The binder covers a mostly helical surface on a TetR family transcriptional regulator C-terminal domain-containing protein from Mycetocola saprophilus. This surface has a hydrophobic middle with polar and charged residues around it, and the 72-residue minibinder lays its β-strands across it. Every structure here is computed, and every statement about binding rests on a prediction for the interface, with nothing measured.

Target sequence: MQRCPLPHCLQNLFTLTAEVQTDSLRDTGAITGCLFGNLALEMRGQDEVIRDRLQVIFEEQLDLIEAALTQAVQTGDLAPSLVPARDTARALVAQLEGLVLFAKVFNDPAQLDRLWITSLNILGTTGAAPVTPATPEVGTPAS

Starting binder sequence: GPVRFRVSTDPADVRAYSPERYQRFEPNAKLLRNTPAEALYYAITPADTLRVVQITRRGGRPRVERADIPLN

Predicted structure:
Amino acid sequence: MQRCPLPHCLQNLFTLTAEVQTDSLRDTGAITGCLFGNLALEMRGQDEVIRDRLQVIFEEQLDLIEAALTQAVQTGDLAPSLVPARDTARALVAQLEGLVLFAKVFNDPAQLDRLWITSLNILGTTGAAPVTPATPEVGTPAS
Amino acid sequence: GPVRFRVSTDPADVRAYSPERYQRFEPNAKLLRNTPAEALYYAITPADTLRVVQITRRGGRPRVERADIPLN
């Protein structure tokens, strides 16, 4: 399976997400939100088959990001304390979905401009042990 | 198999995937939201695929987003 370097993997995800939402605003006058996020919220867990497929979709996205985070630690770009990286991957996807929700609520794609800085904060915050406020050896993401 | 995601502003696609027309073809489609501005529904197609459709109708150019998720 081809590995995706972390900056490229996140850049593709964030850029594609932002383009879909800005295209919707341009075409229709409204940001409609993430298709799978909207489905998850509207279903409220009432159809187990559909919920299971949504879980697989999100798990695959988390797998991709977790693999990219682990590779970045292996290459010295991120601090070793980020491994195991599943919780960090979950935080990155959660903030992505949250910023898409804000873009929808405010009808404003500028909310999505924060994807990179919020991601860097999560990587710096989660790269340090909770009791280590000094600058951790977190590799600066190539940007 | 892989998830397929498609976006269209083609009026034929927007019409074909409108809930009113789509439910005549797939009467088991579950309509989660249908307002003048937005529609969201899903259905399990005869090809054993979960189809999720989101339509935005605000403004002068309606837009349909569709994801096909294989169940096998």

At the start, the binder's Phe5, Val52 and Ile69 lie against the hydrophobic patch formed by the target's Leu35, Phe36, Leu39 and Ile57. At the edges, binder Arg33 pairs with target Glu42, and binder Arg61 and Arg63 with target Asp27. Mutations are always in the binder, and each mutant is made from and compared with the parent sequence, meaning the best design so far.

## Mutant 1: L40F/A67G

Given L40F/A67G, the model would expect much stronger binding. On strand 3, Phe40 keeps the leucine's contacts with target Asn38 and Glu42 and also reaches Leu39. On strand 5, Ala67 rested on target Phe36, which Gly67 only grazes. Elsewhere, binder Phe5 gains target Val20 and binder Val52 gains Phe36, while binder Gln54 loses its hold on target Gly33 and Leu35.

A larger ring and a missing methyl may together let the sheet settle better on the hydrophobic patch, but their effects cannot be separated. Both mutations enter the parent sequence.

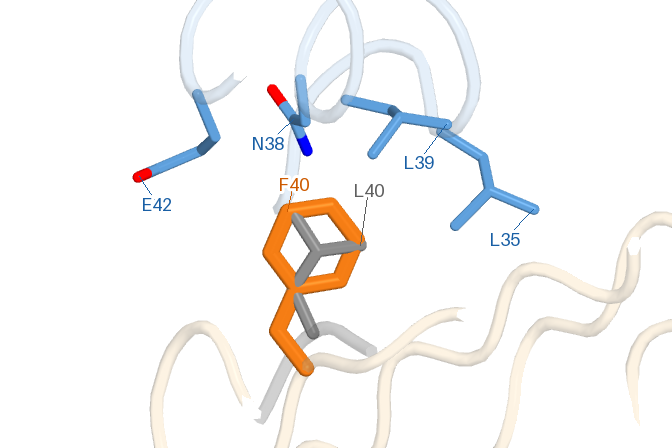
L40F beside target Leu35, Asn38, Leu39 and Glu42, with the old side chain in gray, the new one in orange and the target's residues in blue. Only one of the repeated predictions is pictured each time, with dashes for its possible hydrogen bonds; the text counts only contacts that most of the models share.

## Mutant 2: F5Y

With F5Y, the predicted affinity stays about where it was. Phe5, on strand 1, lies against target Val20 and Leu35, and Tyr5 keeps only Leu35. The added hydroxyl finds no hydrogen-bond partner on the target, so it seems to offer little. The parent keeps Phe5.

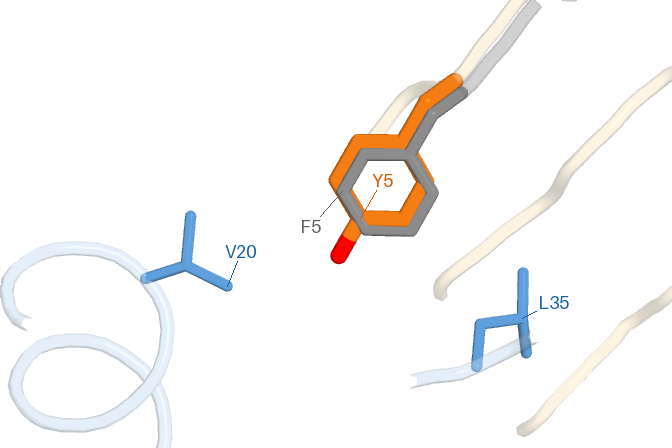
F5Y with target Val20 and Leu35.

## Mutant 3: L71A

After L71A, the binder is predicted to bind tighter. Leu71, in the C-terminal tail, leaned on target Arg53, and the alanine hardly reaches it. Arg53 now forms a salt bridge and a backbone hydrogen bond with binder Asp48 and lies against binder Leu50, although binder Thr9 loses target Asp27. Trimming the leucine apparently frees the arginine for better partners on strand 4. L71A is carried forward.

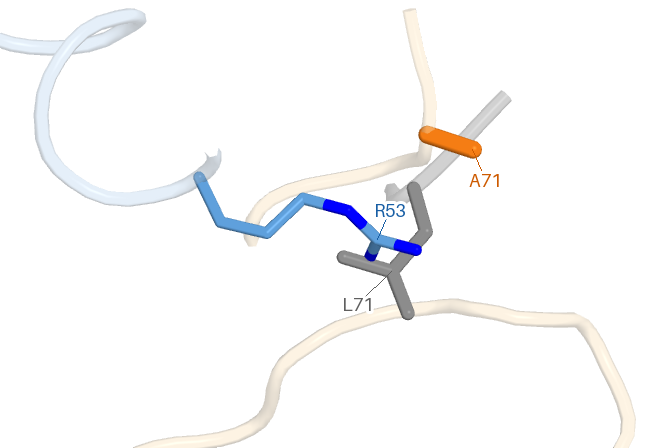
L71A next to target Arg53.

## Mutant 4: R58S

The R58S mutant is predicted to bind the target about as strongly as the parent sequence. Arg58 sits in a loop and only brushes target Asp27, Thr28 and Ala30. Ser58 donates a hydrogen bond to the backbone of Thr28, but such a bond at the rim may be worth little more than the one to water that it replaces. The mutation is not kept.

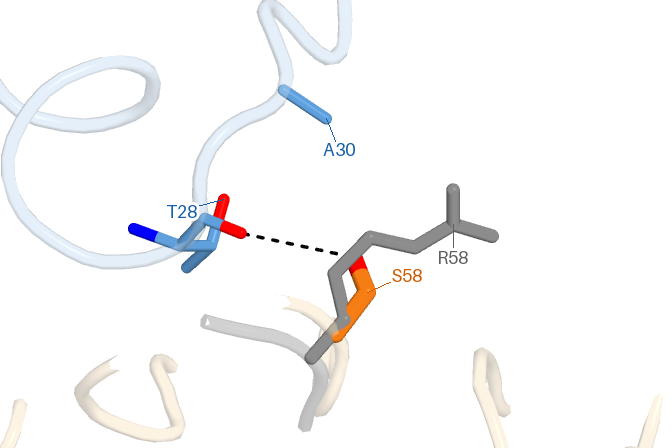
R58S with target Thr28 and Ala30.

## Mutant 5: F5Y/R58S

As for F5Y/R58S, the binder ends up with about the same predicted binding as before. This time Tyr5 holds both target Val20 and Leu35, while Ser58 merely skims Thr28. Binder Thr9 and Arg63 gain packing on target Asp27, but Arg63 loses Asp23 and binder Ile69 loses Leu54. The contacts that changed in the single mutants do not change the same way here, suggesting they are marginal. The parent is unchanged.

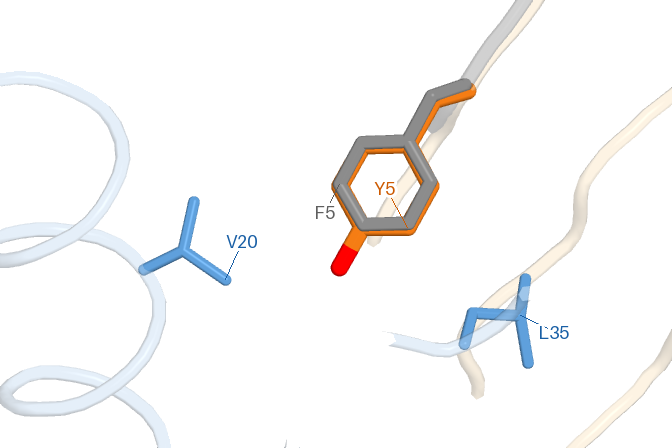
F5Y in the double mutant, with target Val20 and Leu35.

## Mutant 6: V3T/V52I/R58S

Given V3T/V52I/R58S, the model would expect improved binding. Ile52, on strand 4, meets the same target residues as the valine did (Leu35, Phe36 and Leu39), but brings an extra carbon to them. Thr3 gives up the valine's contact with target Ile57, and Ser58 remains at the fringe of Thr28.

Since R58S was neutral alone and Thr3 has no steady contact, fuller packing by Ile52 is the likeliest explanation, although V52I is not tested by itself. All three mutations join the parent sequence.

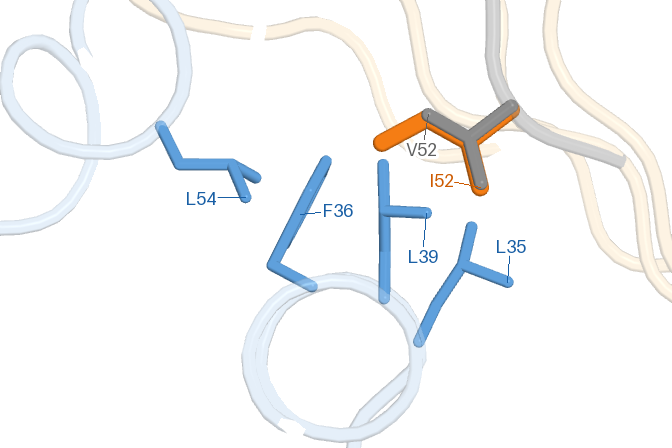
V52I among target Leu35, Phe36, Leu39 and Leu54.

## Mutant 7: T56H

With T56H, the computed affinity is essentially unchanged. Both threonine and histidine at this strand 4 position rest on target Thr28 and Thr32. There appears to be room for a ring, but it picks up no new partner. Thr56 stays.

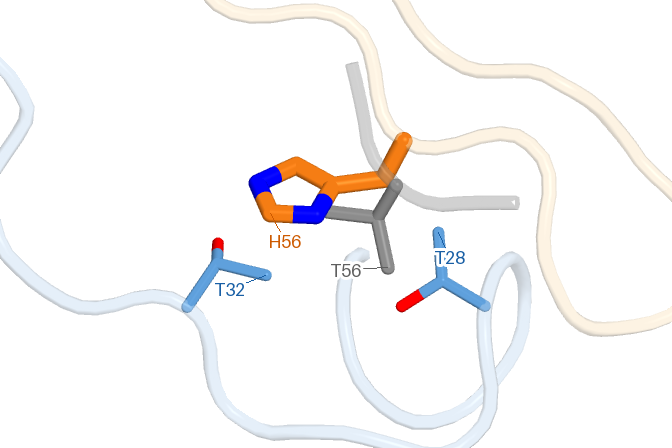
T56H against target Thr28 and Thr32.

## Mutant 8: R63H/G67W

After R63H/G67W, the binder is expected to bind far more loosely, and the model cannot place it reliably. In the parent, Arg63 on strand 5 stretches along target Asp23, Ser24 and Thr28, hydrogen-bonds to the backbone of Val20 and forms a salt bridge with Asp27. Histidine is too short and too weakly charged to be a likely substitute. Trp67 also puts a bulky ring where glycine sat next to target Leu35 and Phe36. Either change could be responsible, and both are dropped.

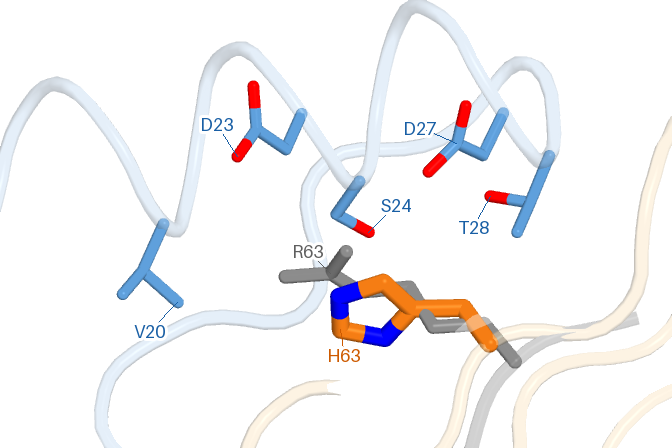
R63H with target Val20, Asp23, Ser24, Asp27 and Thr28.

## Mutant 9: Y42W/L50K

The Y42W/L50K mutant is predicted to bind much less strongly than the parent sequence, with no trustworthy position on the target. In the parent, Tyr42 covers target Leu39 and Ile50, and binder Leu50 lies against target Ile50 and Arg53. A lysine there would bring a positive charge up to both a hydrophobic side chain and an arginine, and tryptophan may be too wide for the tyrosine's place. Neither mutation is retained.

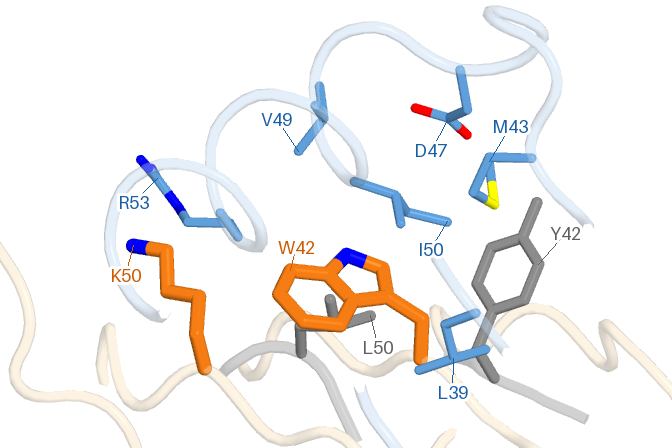
Y42W and L50K near target Leu39, Met43, Asp47, Val49, Ile50 and Arg53.

## Mutant 10: T3Y/I69D/A71D

As for T3Y/I69D/A71D, the binder ends up with far worse predicted binding. Ile69, on strand 5, nestled among target Phe36, Arg53, Leu54, Val56 and Ile57, and Asp69 trades all that packing for a salt bridge to Arg53. Tyr3 newly reaches Phe36 and Ile57, while Asp71 has no lasting contact. Binder Tyr42 and Arg63 gain hydrogen bonds to target Asp47 and Ser24, respectively.

These additions do not make up the loss, which most plausibly comes from putting a carboxylate in a hydrophobic site. The parent stands.

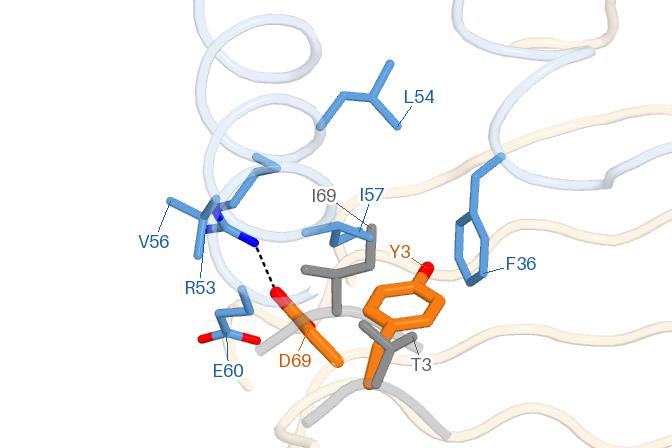
I69D and T3Y with target Phe36, Arg53, Leu54, Val56, Ile57 and Glu60.

## Mutant 11: R33D/Y42R

Given R33D/Y42R, the model would expect greatly diminished binding, and it finds no dependable pose. Arg33, on strand 2, formed a salt bridge with target Glu42, which an aspartate would tend to repel. Arg42 replaces the ring over target Leu39 and Ile50 with a flexible, charged chain. Both changes look unfavorable, their shares are unknown, and neither is kept.

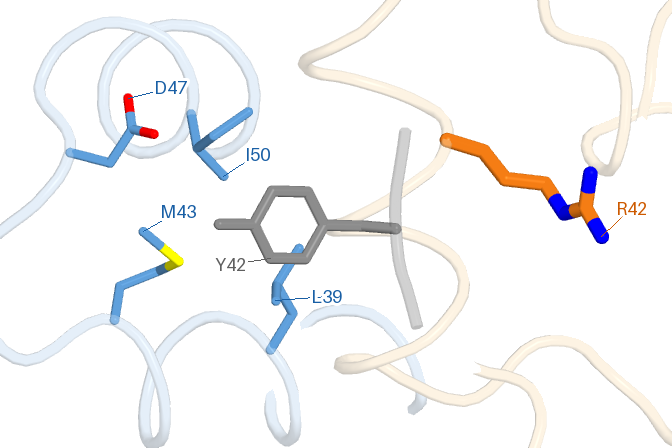
Y42R, with the mutant laid onto the earlier design's pose, near target Leu39, Met43, Asp47 and Ile50.

## Mutant 12: F40L/D48N/E65D

With F40L/D48N/E65D, the predicted affinity falls sharply. Leu40 touches target Glu42 but lets go of Asn38 and Leu39, which the phenylalanine covered. Asn48 still hydrogen-bonds to target Arg53 but cannot form the salt bridge. On strand 5, the shorter Asp65 loses the glutamate's hydrogen bond to target Thr32. Binder Arg63 also loses its contact with target Asp23 and its salt bridge to Asp27.

Each substitution looks conservative, yet each removes an interaction, and the losses probably add up. All three are discarded.

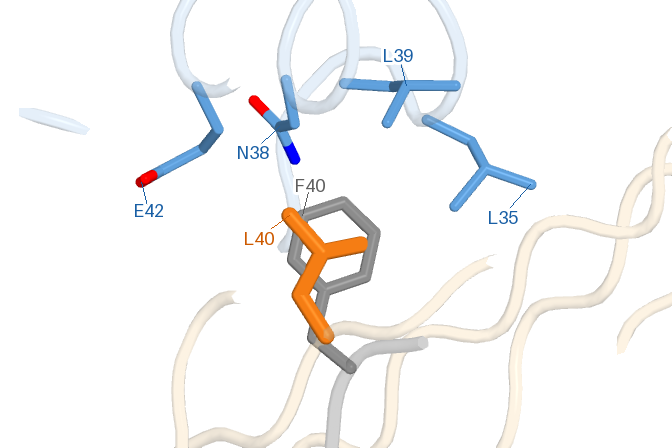
F40L beside target Leu35, Asn38, Leu39 and Glu42.

## Mutant 13: R61F/R63M/A71M

After R61F/R63M/A71M, the binder is predicted to bind much more weakly, and its placement becomes uncertain. Methionine cannot reproduce the polar bonds from Arg63 to target Val20 and Asp27. Phe61 sets a hydrophobic ring in the loop next to the acidic Asp27, and Met71 restores bulk near target Arg53, where trimming had helped. This is the second large drop that involves replacing Arg63, though again other mutations accompany it. None is adopted.

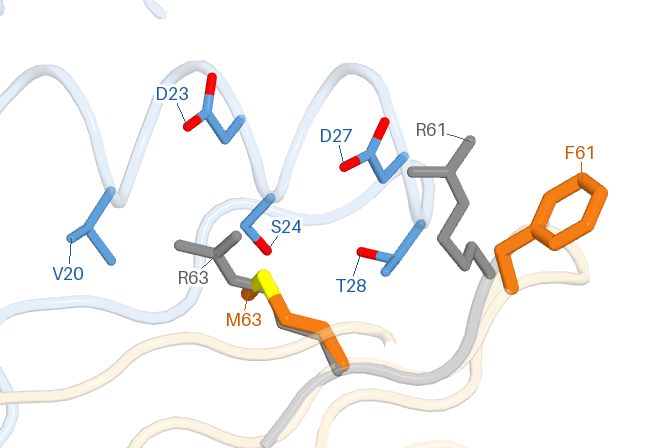
R63M and R61F with target Val20, Asp23, Ser24, Asp27 and Thr28.

## Mutant 14: K30R/R66V

The K30R/R66V mutant is predicted to bind about as well as the parent sequence. Position 30, on strand 2, makes no steady contact with either side chain, and position 66, on strand 5, only grazes target Leu35 as arginine or valine. Both seem to lie outside the working interface. The parent remains the same.

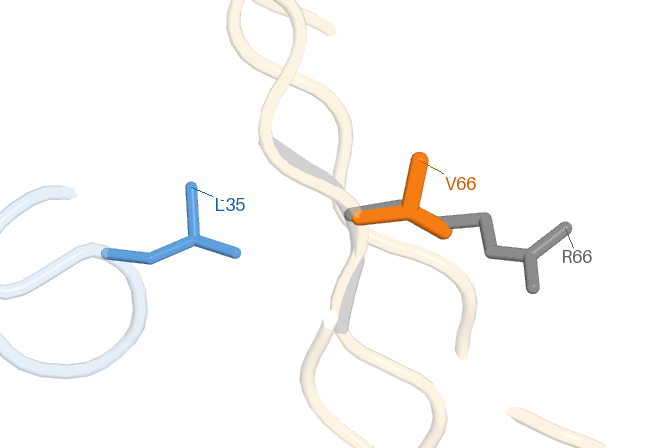
R66V near target Leu35.

## Mutant 15: T3V

As for T3V, the binder ends up binding about as well as before in the prediction. Neither residue holds steadily to the target, so the restored valine does not recover its earlier contact with target Ile57. This reversal further suggests that V52I accounts for the gain in mutant 6. Thr3 is retained.

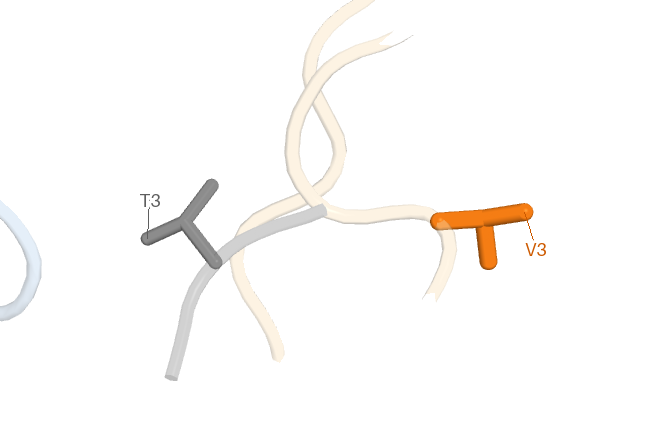
T3V, with the old binder laid onto the new pose and no target residue close enough to draw.

## Mutant 16: R61K/E65Y

Given R61K/E65Y, the model would expect diminished binding. Lys61 preserves the arginine's packing and backbone hydrogen bond with target Asp27. Tyr65 still hydrogen-bonds to target Thr32, now also leans on it, and adds a bond to Ser24. Nearby, binder Arg63 gains packing on Asp27 but loses its hydrogen bond to the backbone of target Val20. The tyrosine may be nudging Arg63 out of place, although the contacts do not settle the cause. Both mutations are set aside.

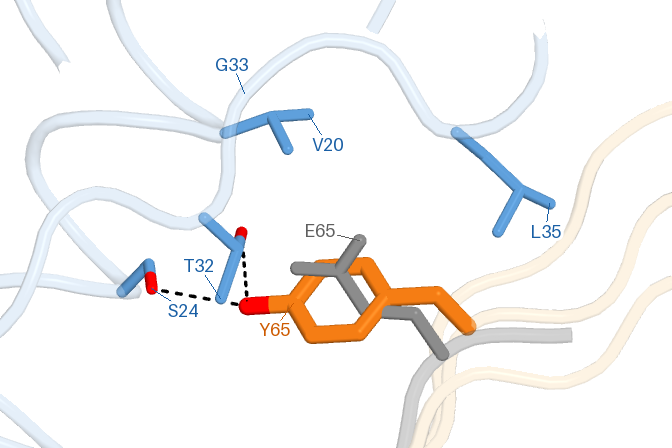
E65Y with target Val20, Ser24, Thr32, Gly33 and Leu35.

## Mutant 17: R61H

With R61H, the modelled affinity holds roughly level. His61 no longer rests against target Asp27, but the hydrogen bond between their backbones survives. The main chain thus seems to matter more than the side chain here, which also makes E65Y the likelier cause of the drop in mutant 16. The parent keeps Arg61.

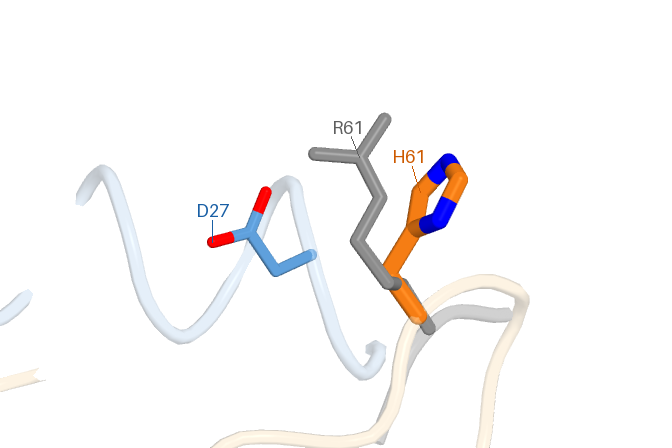
R61H next to target Asp27.

## The resulting design

The best design overall is mutant 6, which differs from the start by V3T/L40F/V52I/R58S/A67G/L71A. It is predicted to bind far better than the starting binder, and its interface is modelled with confidence.

Final binder sequence: GPTRFRVSTDPADVRAYSPERYQRFEPNAKLLRNTPAEAFYYAITPADTLRIVQITRSGGRPRVERGDIPAN

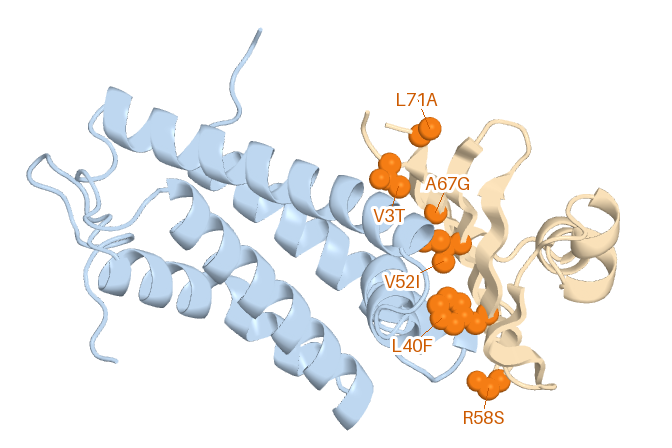
The whole final complex, with the target in pale blue, the binder in pale orange and the side chains that differ from the start as orange spheres.

## What this target wants

The predictions favor close hydrophobic packing across the middle of the site. Binder Ile52 covers target Leu35, Phe36 and Leu39, Phe40 covers Asn38 and Leu39, and Ile69 fills the space by Phe36, Leu54, Val56 and Ile57. Binder Tyr42, Ile44 and Leu50 surround target Ile50. Small residues are favored at binder position 71, apparently leaving target Arg53 free, and probably at position 67.

Around the edge, the predictions favor complementary charges with enough reach: binder Arg63 for target Asp27 and the Val20 backbone, Asp48 for Arg53, and Arg33 for Glu42. Binder Glu65 adds a hydrogen bond to target Thr32, and the loop at positions 59 to 61 bonds backbone to backbone with target Thr28 and Asp27. Binder positions 3, 5, 30, 56, 58, 61 and 66 each accept at least one alternative with little predicted effect.

The changes to avoid are charges at binder positions 42, 50 or 69, replacement of Arg63, bulk at 65, 67 or 71, and shortening, neutralizing or reversing the polar side chains that reach the target. Most of these warnings come from combined mutations, so they are inferences about individual residues. An extra hydrogen bond or salt bridge does not by itself improve predicted binding, particularly when it costs hydrophobic packing.